The target is Immunity protein 51 of polymorphic toxin system.

Target sequence: MTADRETFDPLVLIEYDHRPGSYGLLLTDDRMVEVDEAFEAAGQQNGGYGWEAVARSAVRTRAPHLEGRFRYDPEAGMFVAYGDDGAALRELGALLAEAFRDRAALRGLLDAADPDWFD

Starting nanobody (VHH), numbered sequentially along the chain: EVQLLESGGGEVQPGGSLRLSCAASGFTFGSLIMSWYRQAPGKQREWVSTIYFSGSTDYAESVKGRFTISRDNAKNTLYLQMSSLRAEDTAVYYCARADLFNFTTLERVKPDVWGQGTLVTVKP

Predicted complex (target, then binder):
């Protein structure tokens, strides 16, 4: 089965060669800057940690069946979710891509997030 | 030009320690995955350890608790501290990088740059 980048754009889902069956869902800061205004309006920092907060919010409010099916490993310049459940990571990717493309959806996720997730 | 150069290999007794270095040139660590692999005579190259962009680390089960991967971004150098060495650790050790910006969705991320290797021999 072939999936292309546009299914999850701007996120990228990769498989690690050194751990076959392990996947990473990635978003990089060169794409995050495209939605800086939404984070500023919400009073939150845009970056890998900020997108982890968005992901946690999306899981809690929109897709609770994903809880516990992957882990996060971001840093300031990159959001990462990883695990061996590729289907769950694909679902998360779709949710985050939707938020990236729909500023109202992104703002709703930011507003619903636990403030403690940003720090 | 992008290059990786390993050093620090040598001969060691069982239970001994070695520290491998991998000097990178032509690029800086950033959104890259850096790894060590090894290849014993007559065997396929196998993954040893990875340090991710975030600084998080991962290890093959056979070396977990004995090997430590690290990097020094200011020196553009990757390290592998090996301890409690065993005869089965004898291999040529390679450092490798994989550039996360060069992959599309659902690709298997493979190293795109390899060093030439450094030999580690653990006496029987």
């Amino acid at each position: 089965m072939t999936a292309d980048r546009e299914t999850f754009d701007p996120l990228v889902l990769i498989e690690y060669d050194h751990r076959p069956g392990s996947y990473g869902l990635l978003l990089t800061d060169d794409r995050m800057v495209e939605v800086d205004e939404a984070f500023e309006a919400a009073g939150q920092q845009n970056g890998g940690y900020g997108w982890e907060a968005v992901a946690r919010s999306a899981v809690r409010t929109r897709a609770p069946h994903l809880e516990g099916r992957f882990r996060y490993d971001p840093e300031a310049g990159m959001f990462v979710a990883y695990g061996d459940d590729g289907a769950a990571l694909r679902e998360l990717g779709a949710l985050l891509a939707e938020a990236f493309r729909d500023r109202a959806a992104l703002r709703g996720l930011l507003d619903a997030a636990d403030p403690d997730w940003f720090d | 030009e992008v290059q990786l150069l390993e050093s620090g290999g040598g001969e060691v007794q069982p239970g001994g320690s070695l520290r491998l270095s991998c000097a990178a040139s032509g690029f800086t660590f950033g959104s890259l995955i850096m790894s060590w692999y090894r290849q014993a005579p007559g065997k396929q190259r196998e993954w040893v350890s990875t340090i991710y962009f975030s600084g998080s680390t991962d290890y093959a089960e056979s070396v977990k608790g004995r090997f430590t991967i690290s990097r020094d971004n200011a020196k553009n150098t990757l390290y592998l501290q090996m301890s409690s060495l065993r005869a089965e650790d004898t291999a040529v050790y390679y450092c490798a990088r994989a550039d996360l910006f060069n992959f599309t969705t659902l690709e298997r991320v493979k190293p795109d740059v390899w060093g030439q290797g450094t030999l580690v021999t653990v006496k029987p």

All structures, and every judgment that an edit raises, lowers or preserves binding, are computed rather than measured.

Candidate 1 is S54R/F101R. Per the model, binding moves upward from the starting design. In CDR2, R54 gives up serine's contact with target E75 but forms a salt bridge with target E52. In CDR3, F101 rested against target T28; R101 keeps that contact and adds a salt bridge to target D29 and a hydrogen bond to the target's G77 backbone. Both arginines plausibly suit this acidic surface, though neither is tested alone. Both are carried forward.

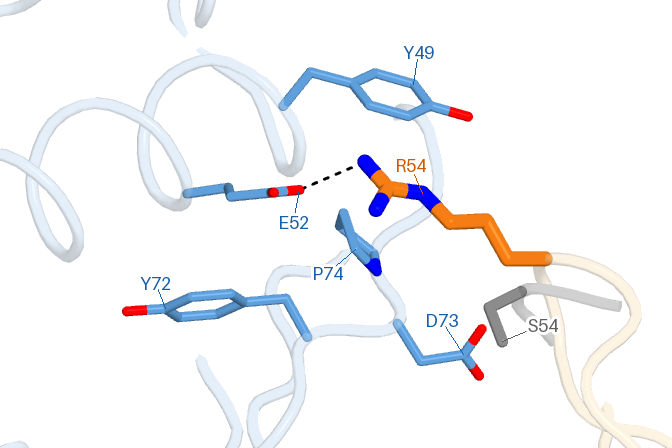
S54R near target E52, D73 and P74, with the old binder laid onto the new pose, the old side chain gray, the new one orange and target residues blue. Dashes in these pictures mark polar contacts in a single prediction; the text goes by what most predictions agree on, which may be fewer bonds.

Candidate 2 is F53W/F103L. Predicted affinity goes down against the best design so far. In CDR2, F53 lay against target D73, P74, E75, M78 and V80, whereas W53 packs only against E75 and V80, suggesting that the larger ring fits less well. In CDR3, L103 meets target I14, which F103 only grazed. The pair is dropped.

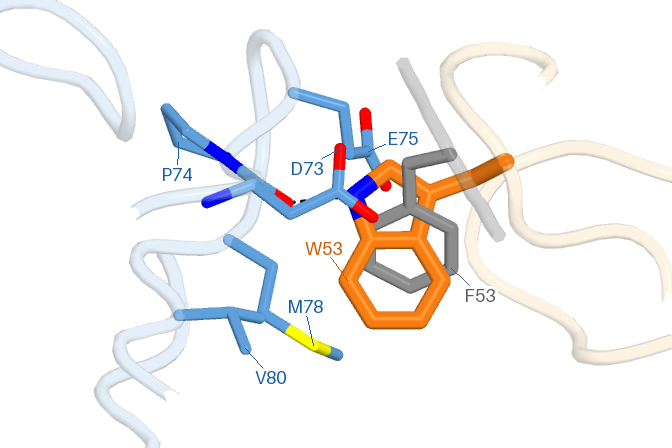
F53W among target D73, P74, E75, M78 and V80.

Candidate 3, F53I/D58Q, is predicted to hinder binding. Both edits lie in CDR2. I53 keeps the backbone hydrogen bond to target D73 but loses the ring's packing against target P74, M78 and V80. Neutral Q58 cannot replace the salt bridge from D58 to target R19. Either loss could account for the decline.

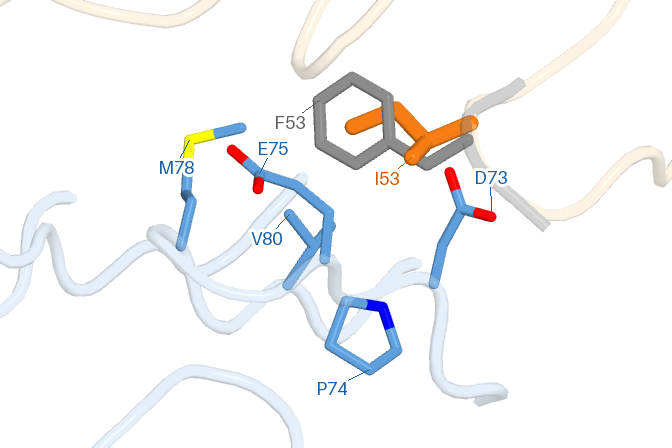
F53I with target D73, P74, E75, M78 and V80.

Candidate 4 is R101H/V109W, both in CDR3. Once these edits are made, the modelled interaction is severely undermined. Previously, R101 paired with target D29, while V109 sat against target I14 and made backbone hydrogen bonds with target E15 and D17. The variant cannot be placed reliably, so lost charge at 101 and crowding at 109 are only guesses at the cause.

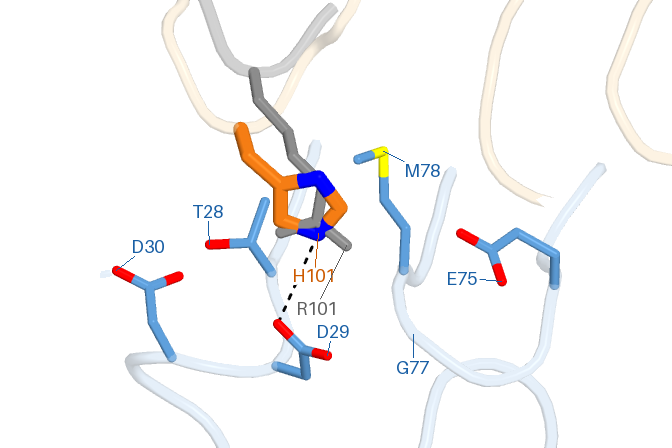
R101H near target T28, D29, E75 and M78.

Candidate 5 is Y52F/T105L. Per the model, binding moves sharply downward from the best design so far. Each edit removes a hydroxyl. In CDR2, F52 still contacts target Y16 and H18 but loses the hydrogen bond to H18. In CDR3, L105 touches target R5 and gives up threonine's hydrogen bond to the target's L13 backbone. Nonpolar contact seems a poor substitute for these bonds.

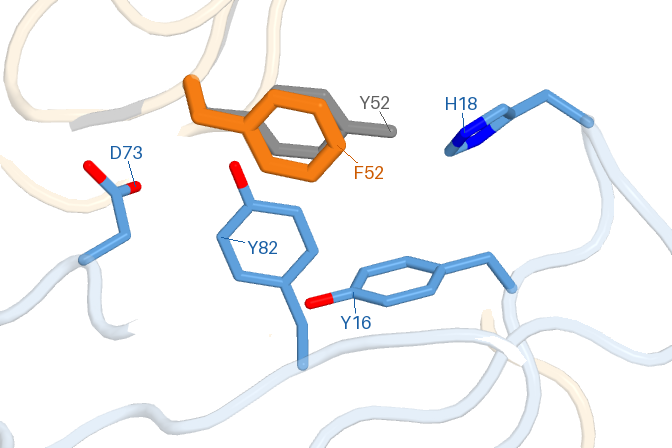
Y52F with target Y16, H18, D73 and Y82.

Candidate 6 is R54G/G55V, in CDR2. Predicted affinity stays about the same. G54 loses the salt bridge to target E52, and binder position 55 makes no lasting contact before or after. This suggests that the bridge is dispensable, unless valine compensates indirectly. The best design so far retains R54 and G55.

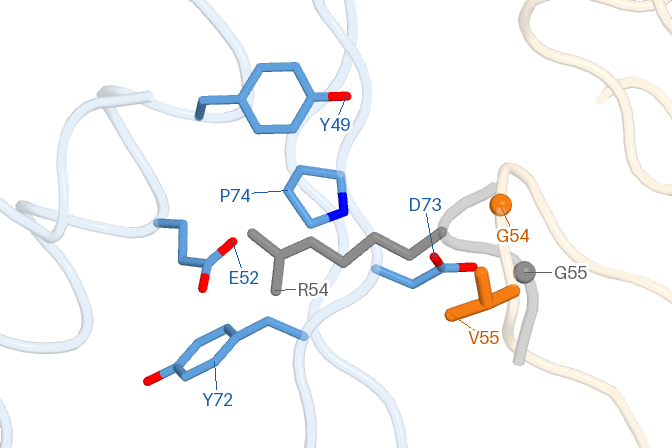
R54G/G55V near target Y49, E52, D73 and P74.

Candidate 7 is I33L/R108I. For this binder, the pair is predicted to help binding. In CDR1, L33 reaches target Y16, where I33 had no consistent contact. In CDR3, I108 gives up salt bridges to target E15 and D17 yet still lies against both. Binder Y52 also gains contact with target D73 and Y82. Better packing may outweigh the lost charge pairs, and both edits are carried forward.

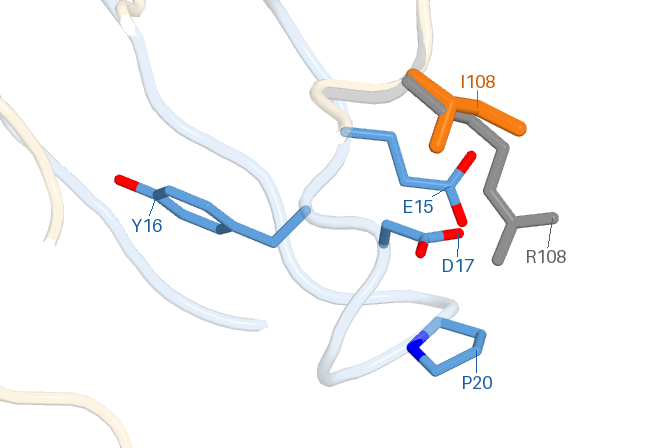
R108I beside target E15, Y16, D17 and P20.

Candidate 8 is R101K/T105R. With these CDR3 edits, the computed interaction is undermined. K101 still touches target T28 and M78 but lacks arginine's salt bridges to target D29 and E75 and its hydrogen bond to G77, so positive charge alone may not suffice. R105 loses threonine's hold on target F8 and L13, and neighbouring binder L106 loses its backbone bond to target L13.

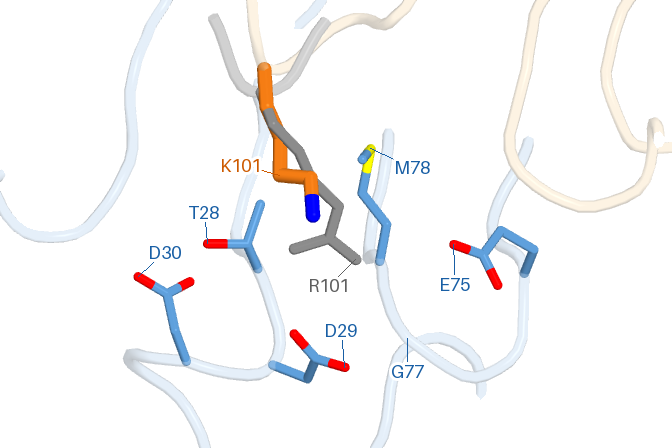
R101K near target T28, D29, E75, G77 and M78.

Candidate 9 is T104P/E107T, also in CDR3. Modelled binding moves upward relative to the best design so far. The contacts at these positions do not explain it: P104, like T104, only brushes target V12, L13 and I14, and T107 keeps the backbone bond to target E15. Proline may stiffen the loop, and removing glutamate may ease repulsion near the target's acidic residues. Both edits are carried forward.

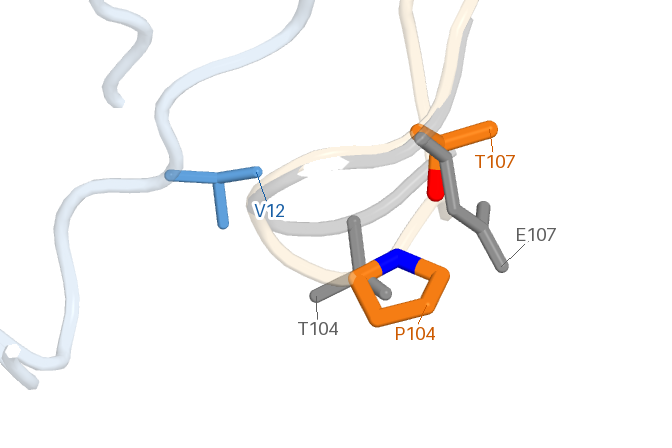
T104P/E107T with target V12.

Candidate 10 is T50I/D58A, in CDR2. Predicted affinity for this variant goes down. I50 rests against target H18 as threonine did, while A58 loses the salt bridge to target R19 and scarcely reaches it. The missing charge pair is the likelier cause, though the edits are not separated.

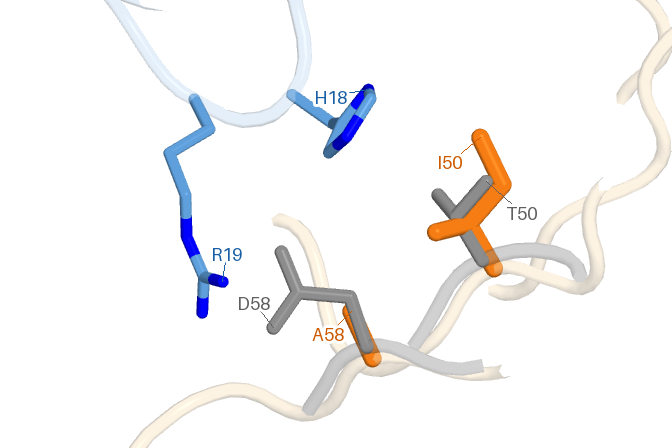
T50I/D58A beside target H18 and R19.

Candidate 11, S31R/V109K, is expected to hinder binding greatly. S31, in CDR1, only skimmed target E75 and M78, whereas V109 packed against target I14 within the backbone-paired stretch of CDR3. Lysine may be poorly suited to that nonpolar contact, but there is no dependable model of the new complex to check this against.

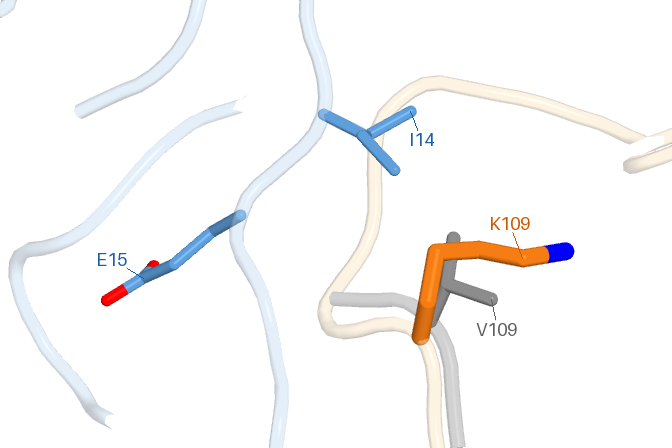
V109K with target I14 and E15.

Candidate 12 is D58Y/P104L. Once the pair is introduced, the predicted interaction is badly weakened. Tyrosine removes the charge that paired with target R19, and leucine removes proline's restraint on CDR3. The variant's placement is too uncertain to say what either new side chain touches.

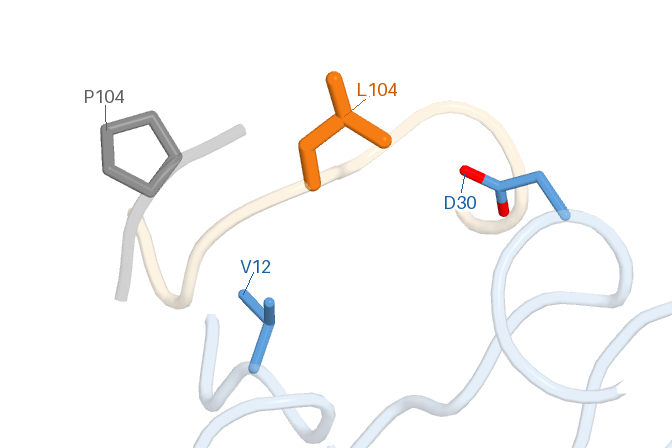
P104L near target V12 and D30, with the variant laid onto the earlier design's pose.

Candidate 13 is Y52S/T105S. Per the model, binding falls far below that of the best design so far. S52 hydrogen-bonds to target D73 but loses the ring's contacts with target Y16, H18 and Y82, and adjacent binder F53 loses its hold on target D73. S105 keeps the bond to the target's L13 backbone while shifting from target F8 to V12. The larger disruption appears to be at 52.

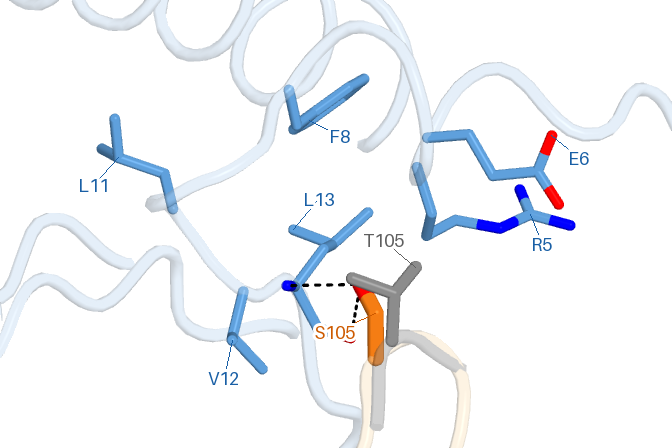
T105S among target F8, L11, V12 and L13.

Candidate 14 is G30N/D58S. Predicted affinity goes down steeply. In CDR1, G30 was marginally in touch with target E75, and N30 has no stable partner. S58 hydrogen-bonds to target R19 in place of the salt bridge, probably a weaker arrangement. Replacing glycine might also strain CDR1, though the contacts do not show this.

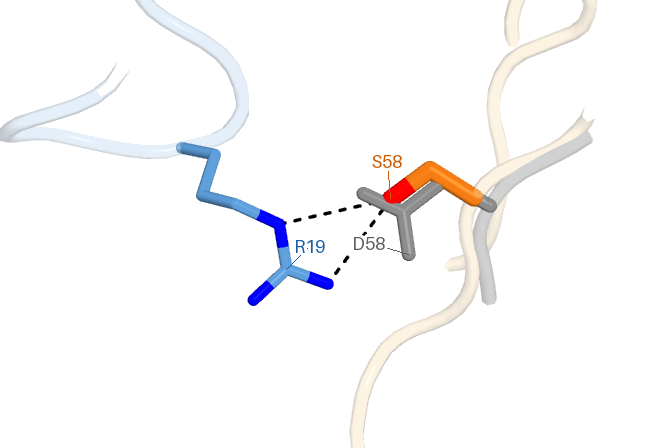
D58S beside target R19.

Candidate 15 is S31Q/Y52M. For this binder, the edits are computed to hinder binding. Q31 remains peripheral, near target E75. M52 retains contact with target D73 and Y82 but loses Y16 and H18, consistent with a need for tyrosine's ring and hydroxyl together. Neither edit is kept.

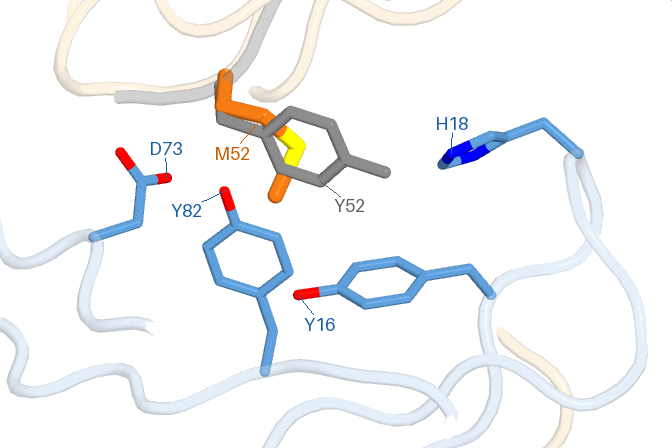
Y52M with target Y16, H18, D73 and Y82.

The overall best is candidate 9, which carries I33L/S54R/F101R/T104P/E107T/R108I. Its predicted binding is far better than that of the starting design, and its interface is modelled with confidence.

Final sequence: EVQLLESGGGEVQPGGSLRLSCAASGFTFGSLLMSWYRQAPGKQREWVSTIYFRGSTDYAESVKGRFTISRDNAKNTLYLQMSSLRAEDTAVYYCARADLRNFPTLTIVKPDVWGQGTLVTVKP

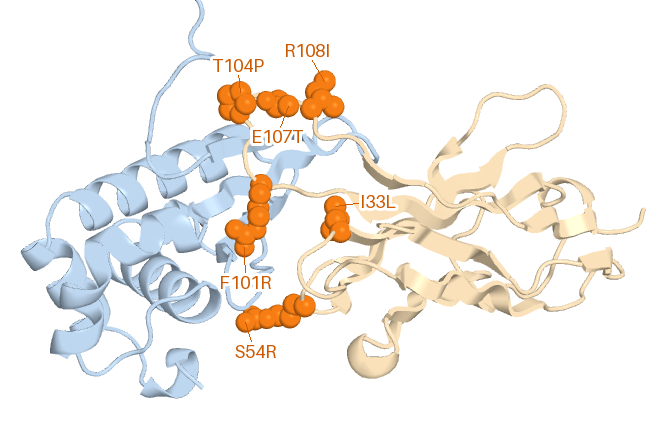
The whole final complex, with the target pale blue, the binder pale orange and the side chains that differ from the start as orange spheres.

The predictions favor a binder that holds this target mainly through CDR2 and CDR3, although paired edits make each position's role an inference. In CDR2, they favor tyrosine at 52 to pack against target Y16 and hydrogen-bond to H18, phenylalanine at 53 against target P74, M78 and V80, and aspartate at 58 opposite target R19. Position 54 appears more tolerant. In CDR1, leucine at 33 adds contact with target Y16.

In CDR3, they favor arginine at 101 for target D29 and E75, a small hydroxyl side chain such as threonine at 105, and compact, nonpolar valine at 109 against target I14. Binder positions 106, 107 and 109 pair through their backbones with target L13, E15 and D17, and this stretch fares best with proline at 104 and uncharged residues at 107 and 108. The predictions argue against removing the ring or hydroxyl at 52, reshaping 53, neutralizing 58, replacing arginine at 101, or putting bulky or charged side chains at 105 or 109.